The target was Ankyrin from Alteromonadaceae; the sequence shown may be one domain of the protein.

Target sequence: MTDYNDQSNLQQRPALATQAIKTAIYNGDEVRLKALLTNEVFDELEKNHFVELAKESGNTNIVKLLEDTPATP

Starting antibody, heavy and light variable domains, each numbered sequentially from its first residue: VH: QVQLVQSGAEVRKPGASTKVSCKASGYTFTDGATHWVRQAPGQGLEWMGIIFPLTGITTYAQKLQGRVTMTRDTSTSTVYMELSSLRSEDTAVYYCARLNLRSPPSDTNDDYWGQGTLVTVSS VL: QSVLTQPSSVSGTPGQRVTISCSGSSSNFEGSVVNWYQQLPGTAPKLLIYGNNNRPSGVPDRFSGSKSGTSASLAISGLQSEDEADYYCAAFDFLNFTVVFGGGTKLTVL

Predicted complex (target, then binder):
């Protein structure tokens, strides 16, 4: 059973973690990005935005990696 | 070929709003973000903000926070920039642009700019 | 508000090499890339240099860019009369997806 307090914590990703993900996307660092994504749960808006950031960087492998990452509606 | 075609020139009074459109063609609309840049007569370029077309997420220049709103319509491949509470210093040519800020090595990473829209704010 | 600093004007004669400087604070320049734009009167800006030192297709190799620390430079070798224009640097912040333009430099070809 999920703890109700834990659900509220899942919606507040630390700014440092978000910045690390954005940096890996921009640099095309697929290895680092995979590691950063392993323990994260994303909503659809967050995932789509990371995909958009990857498209701006032109890194097609990063775009695909992010598109394949599960997200909640 | 990539094209950004903007709506026509406008004249507005102080305190009014203006909404400029930018229709994109020649690329998949959701694959590229749109920037807005303005240039007052005889002045330099001023970045206004960016809109990401898939999510609609925006980031605005701090100077313009609270007065600018950027939206998009994916069904028409069109981006809109609305500037409210107009002042005489908002008189400028407004450009939409797809900016090449960074990309892998490729021959296809040029910028694309709209033709510009003159907005004149006068009493 | 942060603005990138460029000289207001630069001049040269045909065949000369000229440089245009662009400087910012360490907070808006470190970790950013710098683009350079050319603007002819009555037209939209044209990209000359992206990502500090890359030329898009169609830009002659006599245009080059560099960036070091809080400073960037556009160099134009073999100066030609059609190079007379306004030139802008722009810095892009990758974490926040914001852009800051320089004040612009008018290049006059004597």
């Amino acid at each position: 059973m999920t703890d109700y307090n834990d659900q509220s914590n899942l919606q507040q990703r630390p700014a440092l973690a978000t910045q690390a993900i954005k940096t890996a996307i921009y640099n095309g660092d697929e290895v680092r990005l995979k590691a950063l994504l392993t323990n994260e749960v994303f909503d659809e808006l967050e995932k789509n935005h990371f995909v958009e950031l990857a498209k701006e960087s032109g890194n097609t492998n990063i775009v695909k990696l992010l598109e394949d990452t599960p997200a909640t509606p | 070929q990539v094209q950004l075609v903007q709506s026509g020139a406008e004249v507005r009074k102080p305190g009014a709003s203006t909404k400029v459109s930018c229709k994109a063609s020649g690329y998949t609309f959701t694959d590229g973000a749109t920037h807005w840049v303005r240039q007052a007569p005889g002045q330099g370029l001023e970045w206004m903000g960016i809109i990401f077309p898939l999510t609609g997420i925006t980031t605005y220049a701090q100077k313009l926070q609270g007065r600018v709103t950027m939206t998009r319509d994916t069904s028409t491949s069109t981006v809109y920039m609305e500037l409210s509470s107009l002042r005489s210093e908002d008189t400028a040519v407004y450009y939409c642009a797809r900016l090449n800020l960074r990309s892998p090595p490729s021959d296809t990473n040029d910028d694309y700019w709209g033709q510009g829209t003159l907005v004149t704010v006068s009493s | 508000q942060s603005v990138l600093t460029q000289p207001s004007s630069v001049s040269g004669t045909p065949g000369q090499r000229v440089t245009i400087s662009c400087s910012g604070s360490s907070s808006n320049f470190e970790g950013s890339v710098v683009n350079w734009y050319q603007q002819l009167p009555g037209t939209a800006p044209k990209l000359l240099i992206y990502g500090n030192n890359n030329r898009p297709s169609g830009v002659p190799d006599r245009f080059s860019g560099s960036k070091s620390g809080t400073s960037a430079s556009l160099a134009i070798s073999g100066l030609q009369s059609e190079d007379e224009a306004d030139y802008y640097c722009a810095a892009f912040d990758f974490l926040n997806f914001t852009v800051v333009f320089g004040g612009g430099t008018k290049l006059t070809v004597l």

Both the structures and the effects on binding described here were computed from models, and no experiment has tested them.

Trial 1 introduced heavy p.Gly32Arg/p.Arg102Lys into the starting antibody. The modelled interaction got stronger, and both changes were carried into the reference. Heavy Gly32, in the first heavy loop (CDR-H1), had made only marginal contact with target Glu56, whereas Arg32 lay against that residue and formed a salt bridge with it. In CDR-H3, heavy Lys102 kept the packing on target Tyr26 that Arg102 had made. The new pairing of opposite charges at Glu56 probably contributed, although the two changes were not separated.

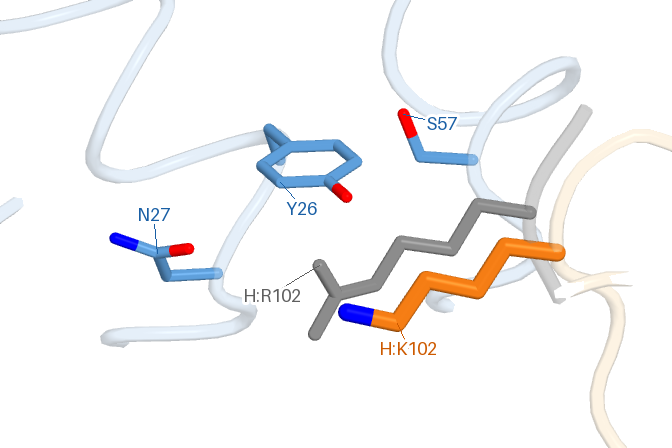
Close-up of heavy p.Arg102Lys, with the old side chain in gray, the new one in orange and target residues Tyr26, Asn27 and Ser57 in blue. The close-ups each come from a single predicted structure, whose polar contacts are dashed; the text follows the consensus of the predictions, so the two can differ.

Trial 2 combined heavy p.Ser103Arg with light p.Val33Ile. Again the modelled interaction became stronger, so the reference took up both changes. Heavy Ser103, in CDR-H3, had only grazed target Gly58; Arg103 instead formed a hydrogen bond with target Asn27. Light Ile33, in CDR-L1, packed on target Tyr26 just as Val33 had. Nearby, light Phe92 gained packing on Tyr26, while heavy Ala33 lost packing on Glu56 and heavy Pro104 lost it on Gly58. A plausible reason for the gain is that the long, polar arginine reached a partner that serine had not.

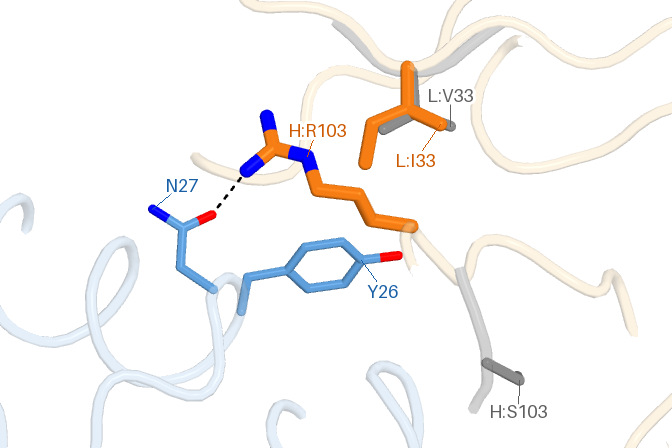
Close-up of heavy p.Ser103Arg and light p.Val33Ile beside target residues Tyr26 and Asn27.

Trial 3 tested light p.Ser32Met/p.Phe97Leu. The modelled interaction was essentially unchanged, and the reference stayed as it was. Light residue 32, in CDR-L1, had no steady contact with the target as either serine or methionine. In CDR-L3, Phe97 had packed on target Leu53 and Glu56, but Leu97 kept only Leu53. Other contacts shifted both ways: heavy Arg103 gained packing on Tyr26 as light Phe92 lost it. These small exchanges may have offset one another.

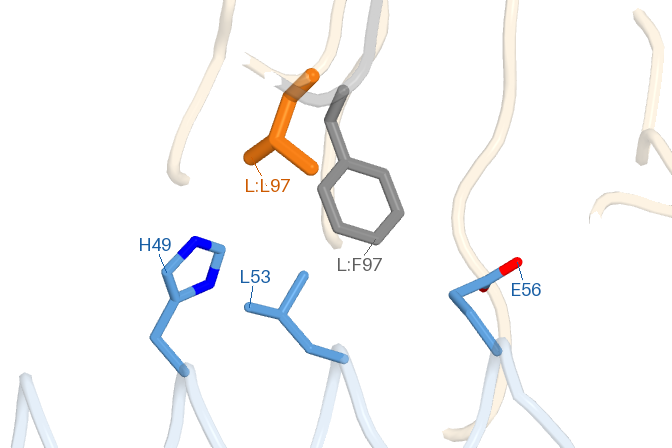
Close-up of light p.Phe97Leu with target residues His49, Leu53 and Glu56.

Trial 4 paired heavy p.Arg32Tyr with light p.Leu95Lys. The modelled interaction was much weaker, and neither change was kept. Heavy Tyr32 lost the salt bridge to target Glu56 and hardly touched it. Light Leu95, in CDR-L3, had packed on target Gln19 while its backbone hydrogen-bonded to Lys22; Lys95 made a backbone hydrogen bond to Gln19 instead. The uncharged tyrosine could not replace arginine's salt bridge, which may explain part of the loss.

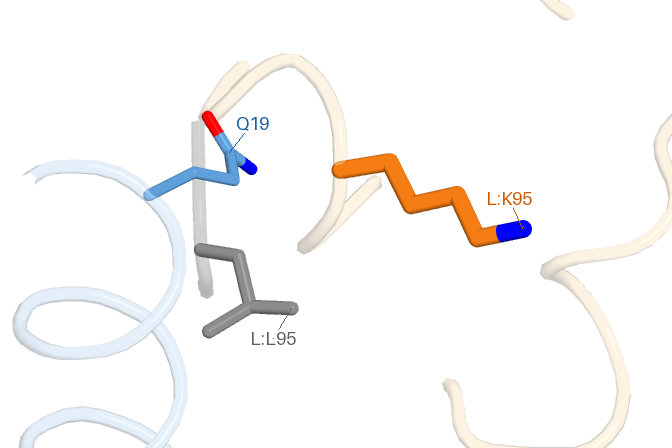
Close-up of light p.Leu95Lys and target residue Gln19.

Trial 5 made two heavy-chain changes, p.Ala33Ser/p.Leu101Ser. The modelled interaction became weaker, so the reference was retained. In CDR-H1, Ser33 preserved the backbone hydrogen bond that Ala33 made to target Glu56 and added another hydrogen bond to the same residue. In CDR-H3, however, Ser101 lost the backbone hydrogen bond that Leu101 had made to target Tyr26, leaving only marginal contact. The extra polar contact at Glu56 apparently did not compensate for the losses elsewhere.

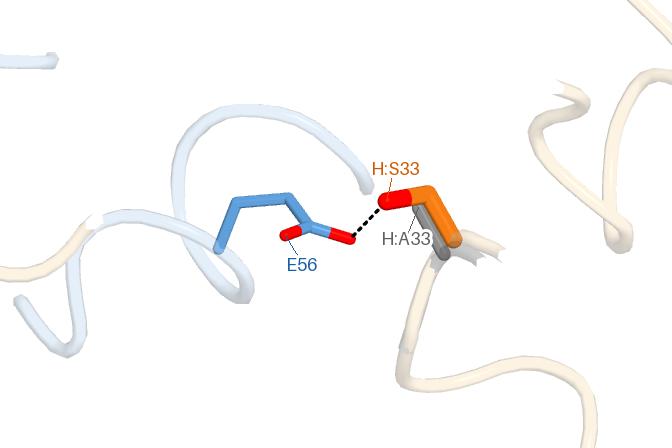
Close-up of heavy p.Ala33Ser at target residue Glu56.

Trial 6 brought together light p.Ser32Glu/p.Phe92Leu. This pair made the modelled interaction stronger, and both changes entered the reference. Light Glu32 had no steady target contact, as with Ser32 before it. Light Leu92, in CDR-L3, kept the packing on target Tyr26 that Phe92 had provided. Around them, heavy Ala33 regained packing on Glu56 and heavy Arg103 packed on Tyr26, while light Leu95 exchanged its backbone hydrogen bond to Lys22 for packing on that residue. The contacts did not show which change was responsible.

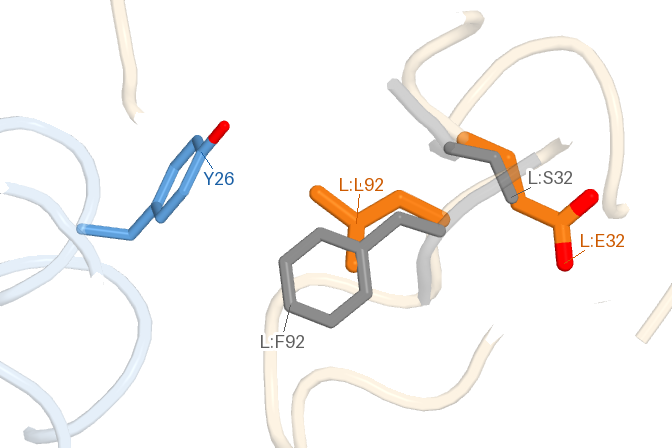
Close-up of light p.Phe92Leu and p.Ser32Glu near target residue Tyr26.

Trial 7 tested heavy p.Arg32Gly/p.Lys102Arg, returning both positions to their starting residues. The modelled interaction was much weaker, and the reference kept Arg32 and Lys102. Gly32 lost both the packing and the salt bridge at target Glu56. By contrast, Arg102 packed on target Ser57 and Gly58 just as Lys102 had. Packing of heavy Asp31 on Lys55 and of light Leu92 on Tyr26 also disappeared, as did the backbone hydrogen bond from heavy Leu101 to Tyr26. Glycine's lack of a charged side chain probably accounted for some of the damage.

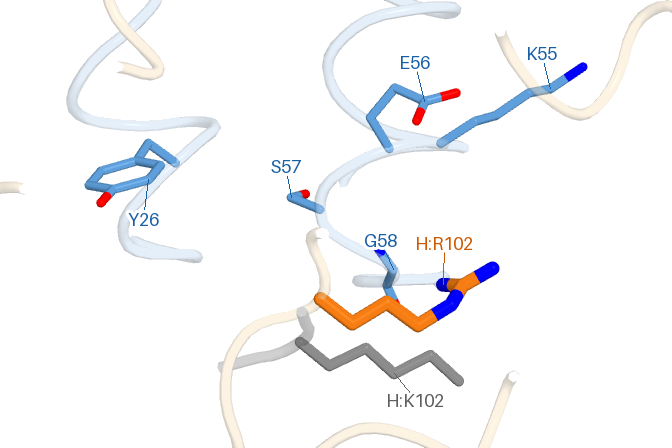
Close-up of heavy p.Lys102Arg with target residues Tyr26, Lys55, Glu56, Ser57 and Gly58.

Trial 8 joined heavy p.Arg32His to light p.Phe94Asp. It left the modelled interaction much weaker, and the reference did not change. Heavy His32 barely met target Glu56 and formed no salt bridge. Light Phe94, in CDR-L3, had packed on target Thr23 and Tyr26; Asp94 kept only Tyr26. Light Asn96 also lost its hydrogen bond to Lys22, although heavy Arg103 gained one to Asn27. A small, charged aspartate is probably a poorer partner for Tyr26 than an aromatic ring, but the loss at position 32 came with it.

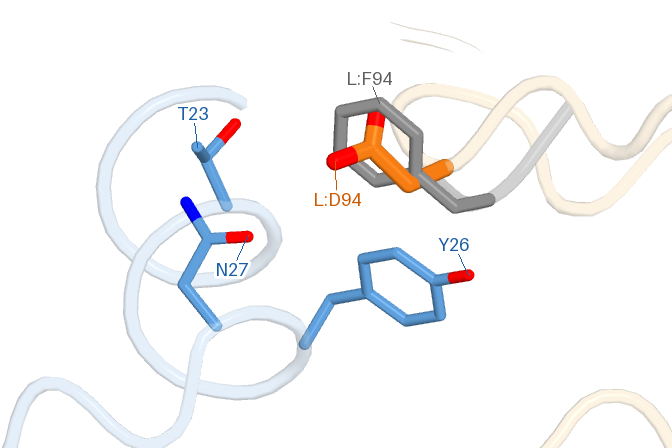
Close-up of light p.Phe94Asp alongside target residues Thr23, Tyr26 and Asn27.

Trial 9 placed heavy p.Ala33Lys together with light p.Leu95His. The modelled interaction was much weaker, and both changes were dropped. In the reference, heavy Ala33 packed on target Glu56 and made a backbone hydrogen bond to it, while light Leu95 packed on Gln19 and Lys22. The altered antibody could not be placed reliably on the target, so its contacts could not be used to explain the loss.

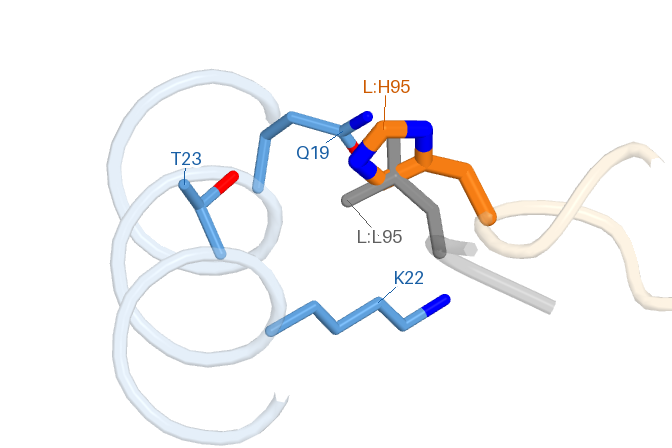
Close-up of light p.Leu95His by target residues Gln19, Lys22 and Thr23.

Trial 10 examined heavy p.Phe52Val with light p.Phe94Tyr. The modelled interaction weakened greatly, leaving the reference in place. Heavy Phe52, in CDR-H2, had packed across target His49, Glu52, Leu53 and Glu56; light Phe94 had covered Thr23 and Tyr26. No dependable arrangement emerged for the variant. Valine is much smaller than phenylalanine and may have covered too little of this surface, but the contribution of Tyr94 was not isolated.

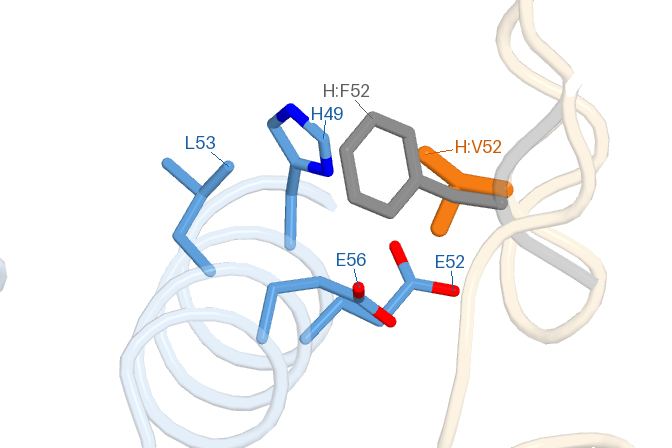
Close-up of heavy p.Phe52Val over target residues His49, Glu52, Leu53 and Glu56.

Trial 11 changed two heavy residues, p.Asp31Arg/p.Arg103Lys. The modelled interaction was much weaker, and the reference stood. Asp31, in CDR-H1, had packed on target Lys55 and formed a salt bridge with it. Arg103 had packed on Tyr26 and Asn27, with its side chain hydrogen-bonded to the Asn27 backbone. The model gave no trustworthy position for the variant. Replacing a negative charge with a positive one opposite Lys55 would be expected to cause repulsion, a likely part of the loss.

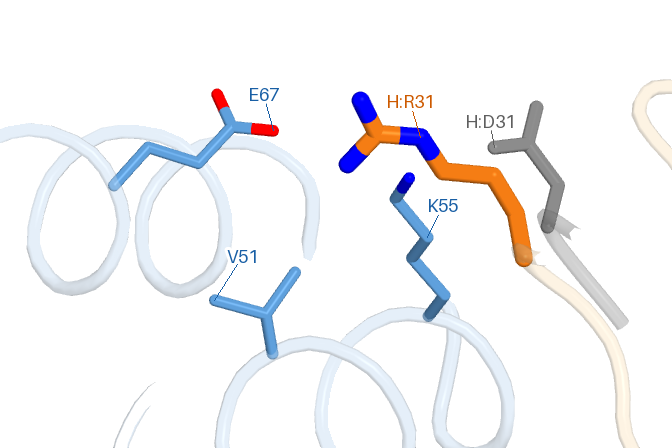
Close-up of heavy p.Asp31Arg with target residues Val51, Lys55 and Glu67.

Trial 12 tested heavy p.Ala33Lys/p.Leu101Trp. The modelled interaction again proved much weaker, and neither change was adopted. This time the contacts could be read: Lys33 retained Ala33's contacts with target Glu56 and added a salt bridge, but neighbouring Arg32 lost its own salt bridge to the same residue. Trp101 gave up Leu101's backbone hydrogen bond to Tyr26 and made only marginal contact. Two positive side chains may have competed for one glutamate, giving little net benefit.

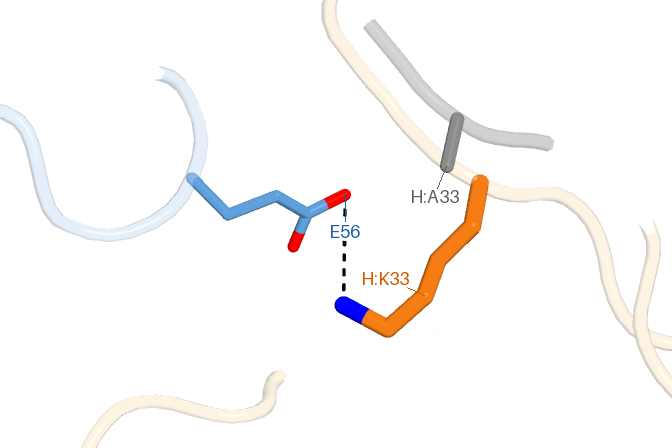
Close-up of heavy p.Ala33Lys and target residue Glu56.

Trial 13 replaced two neighbours in CDR-H2, heavy p.Leu54Lys/p.Thr55Lys. The modelled interaction became much weaker, so Leu54 and Thr55 remained in the reference. Leu54 had packed on target Asn48 and Glu52 and made a backbone hydrogen bond to Glu52. Thr55 had packed on Leu45, Asn48, His49 and Glu52, with both backbone and side-chain hydrogen bonds to Glu52. The variant had no reliable predicted placement. Two long, charged side chains probably fitted poorly where a greasy leucine and a compact threonine had sat.

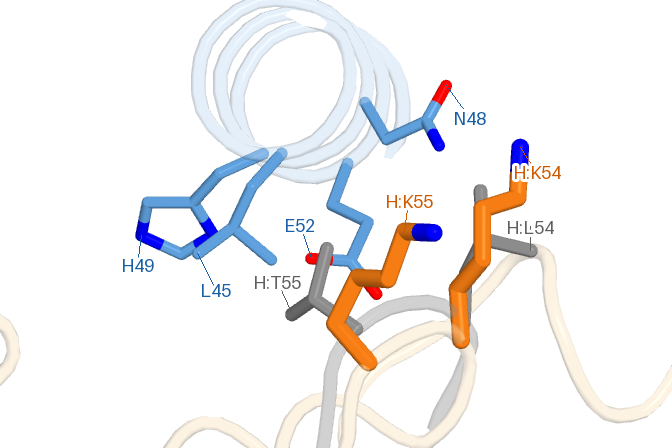
Close-up of heavy p.Thr55Lys and p.Leu54Lys around target residues Leu45, Asn48, His49 and Glu52.

Trial 14 altered adjacent CDR-L3 residues through light p.Leu95Asp/p.Asn96Trp. The modelled interaction was weaker, and the reference was unchanged. Asp95 formed hydrogen bonds with target Gln19 and Thr23 and still packed on Gln19, but Leu95's packing on Lys22 was gone. Trp96 lost Asn96's hydrogen bond to Lys22 and scarcely touched it. Light Phe94 and Phe97 also lost packing on Thr23 and Ser57, respectively. The new polar contacts evidently did not offset these losses in the model.

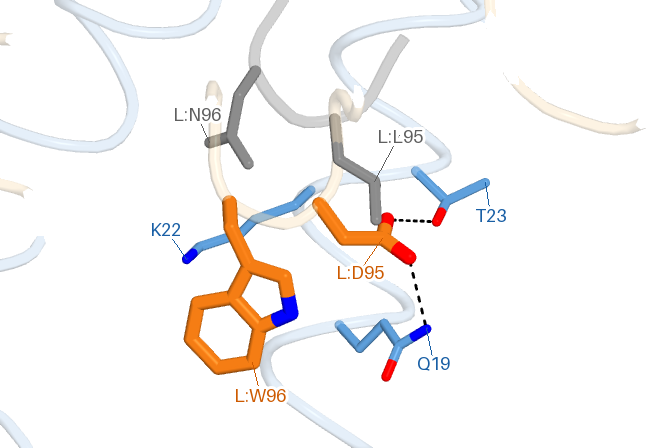
Close-up of light p.Leu95Asp and p.Asn96Trp with target residues Gln19, Lys22 and Thr23.

Trial 15 tried light p.Leu95Phe/p.Phe97Leu. It gave a weaker modelled interaction and was not carried forward. Phe95 packed on target Thr23 instead of Gln19 and Lys22. Leu97 retained packing on Leu53 but lost Tyr26, Glu56 and Ser57, and light Asn96 lost its hydrogen bond to Lys22. The smaller, non-aromatic leucine probably covered less of the target than Phe97, while the larger residue at 95 did not restore the missing contacts.

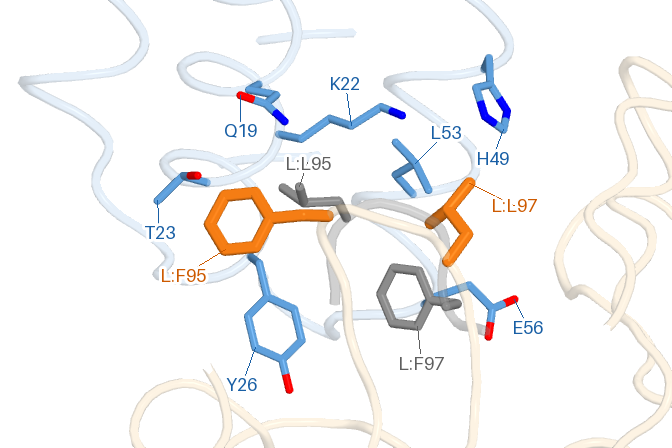
Close-up of light p.Leu95Phe and p.Phe97Leu with target residues including Gln19, Lys22, Tyr26, Leu53 and Glu56.

Trial 16 combined heavy p.Leu54Arg with light p.Phe97Asn. The modelled interaction weakened, and the reference was kept. Heavy Arg54 maintained Leu54's contacts with target Asn48 and Glu52 and added a hydrogen bond to Asn48, but its positive charge lay close to Lys55. Light Asn97 only skimmed His49 and Leu53, losing the broad packing of Phe97. Small, polar asparagine was probably a poor substitute for that ring, with like-charge repulsion at Lys55 a possible further cost.

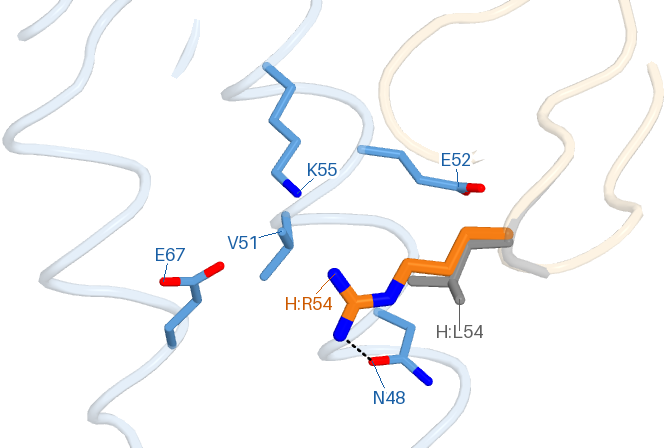
Close-up of heavy p.Leu54Arg near target residues Asn48, Val51, Glu52, Lys55 and Glu67.

Trial 17 tested heavy p.Asp31Gly with light p.Phe97Pro. The modelled interaction was much weaker, and neither change was accepted. Heavy Gly31 lost the salt bridge to target Lys55 and made only slight contact there. Light Pro97 had no steady target contact, in place of Phe97's packing on Tyr26, Leu53, Glu56 and Ser57. Light Leu92 also lost its packing on Tyr26. Losing a charge pair and an aromatic side chain together offers a reasonable explanation, without showing which mattered more.

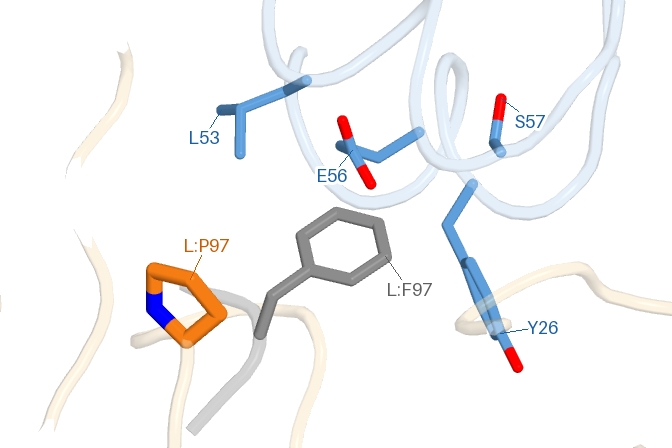
Close-up of light p.Phe97Pro by target residues Tyr26, Leu53, Glu56 and Ser57.

The best design was therefore the reference from trial 6, carrying heavy p.Gly32Arg/p.Arg102Lys/p.Ser103Arg and light p.Ser32Glu/p.Val33Ile/p.Phe92Leu. Its modelled interaction was much stronger than that of the starting antibody.

Best design, heavy and light variable domains: VH: QVQLVQSGAEVRKPGASTKVSCKASGYTFTDRATHWVRQAPGQGLEWMGIIFPLTGITTYAQKLQGRVTMTRDTSTSTVYMELSSLRSEDTAVYYCARLNLKRPPSDTNDDYWGQGTLVTVSS VL: QSVLTQPSSVSGTPGQRVTISCSGSSSNFEGEIVNWYQQLPGTAPKLLIYGNNNRPSGVPDRFSGSKSGTSASLAISGLQSEDEADYYCAALDFLNFTVVFGGGTKLTVL

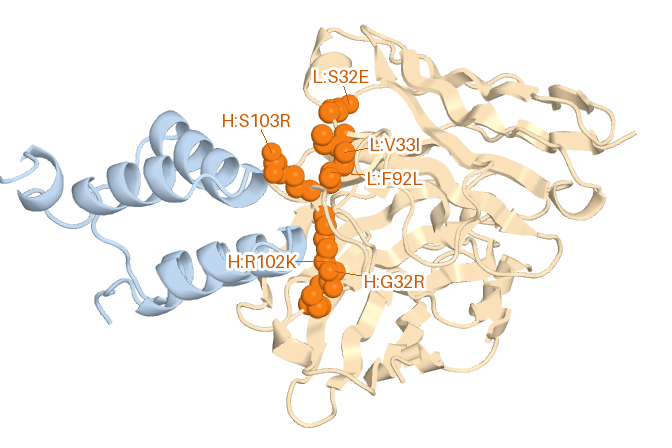
The whole final complex, with the target in pale blue, the antibody in pale orange and the side chains that differ from the start shown as orange spheres.

Every trial changed two residues, so the lessons about single positions remain provisional. For this target, the predictions favored matching charges in CDR-H1: heavy Asp31 against target Lys55, and heavy Arg32 against Glu56. Glycine, tyrosine and histidine at 32 all lost the salt bridge in much weaker pairs. Heavy position 33 appeared to suit a small residue; lysine featured in two much weaker pairs, even when it reached Glu56.

In CDR-H2, the predictions favored keeping the broad, greasy Phe52, the uncharged Leu54 and the compact Thr55, which together covered the helical surface around His49, Glu52 and Leu53. Added positive charge was unfavorable in the combinations tested, and at 54 it risked repulsion from Lys55. In CDR-H3, Leu101 was worth keeping for its backbone hydrogen bond to Tyr26, which both serine and tryptophan lost. Arg103 supplied a useful polar contact with Asn27. Lysine and arginine at 102 made similar contacts, so the preference there was unresolved.

On the light chain, greasy residues at 33, 92 and 94 suited Tyr26, with Ile33, Leu92 and Phe94 in the best design. Leu95 was favored beside Gln19 and Lys22: lysine, histidine, aspartate and phenylalanine all appeared in weaker pairs. Asn96 offered a hydrogen bond to Lys22 that tryptophan did not. An aromatic Phe97 gave the broadest cover over Leu53 and its neighbours; leucine was tolerated in one pair but not another, while asparagine and proline accompanied losses. Light position 32 made no steady contact, so the benefit of Glu32 remained uncertain. Overall, the predictions favored well-placed opposite charges around a greasy, partly aromatic core, and argued against putting positive charge near Lys55 or trimming the large side chains that cover Tyr26 and Leu53.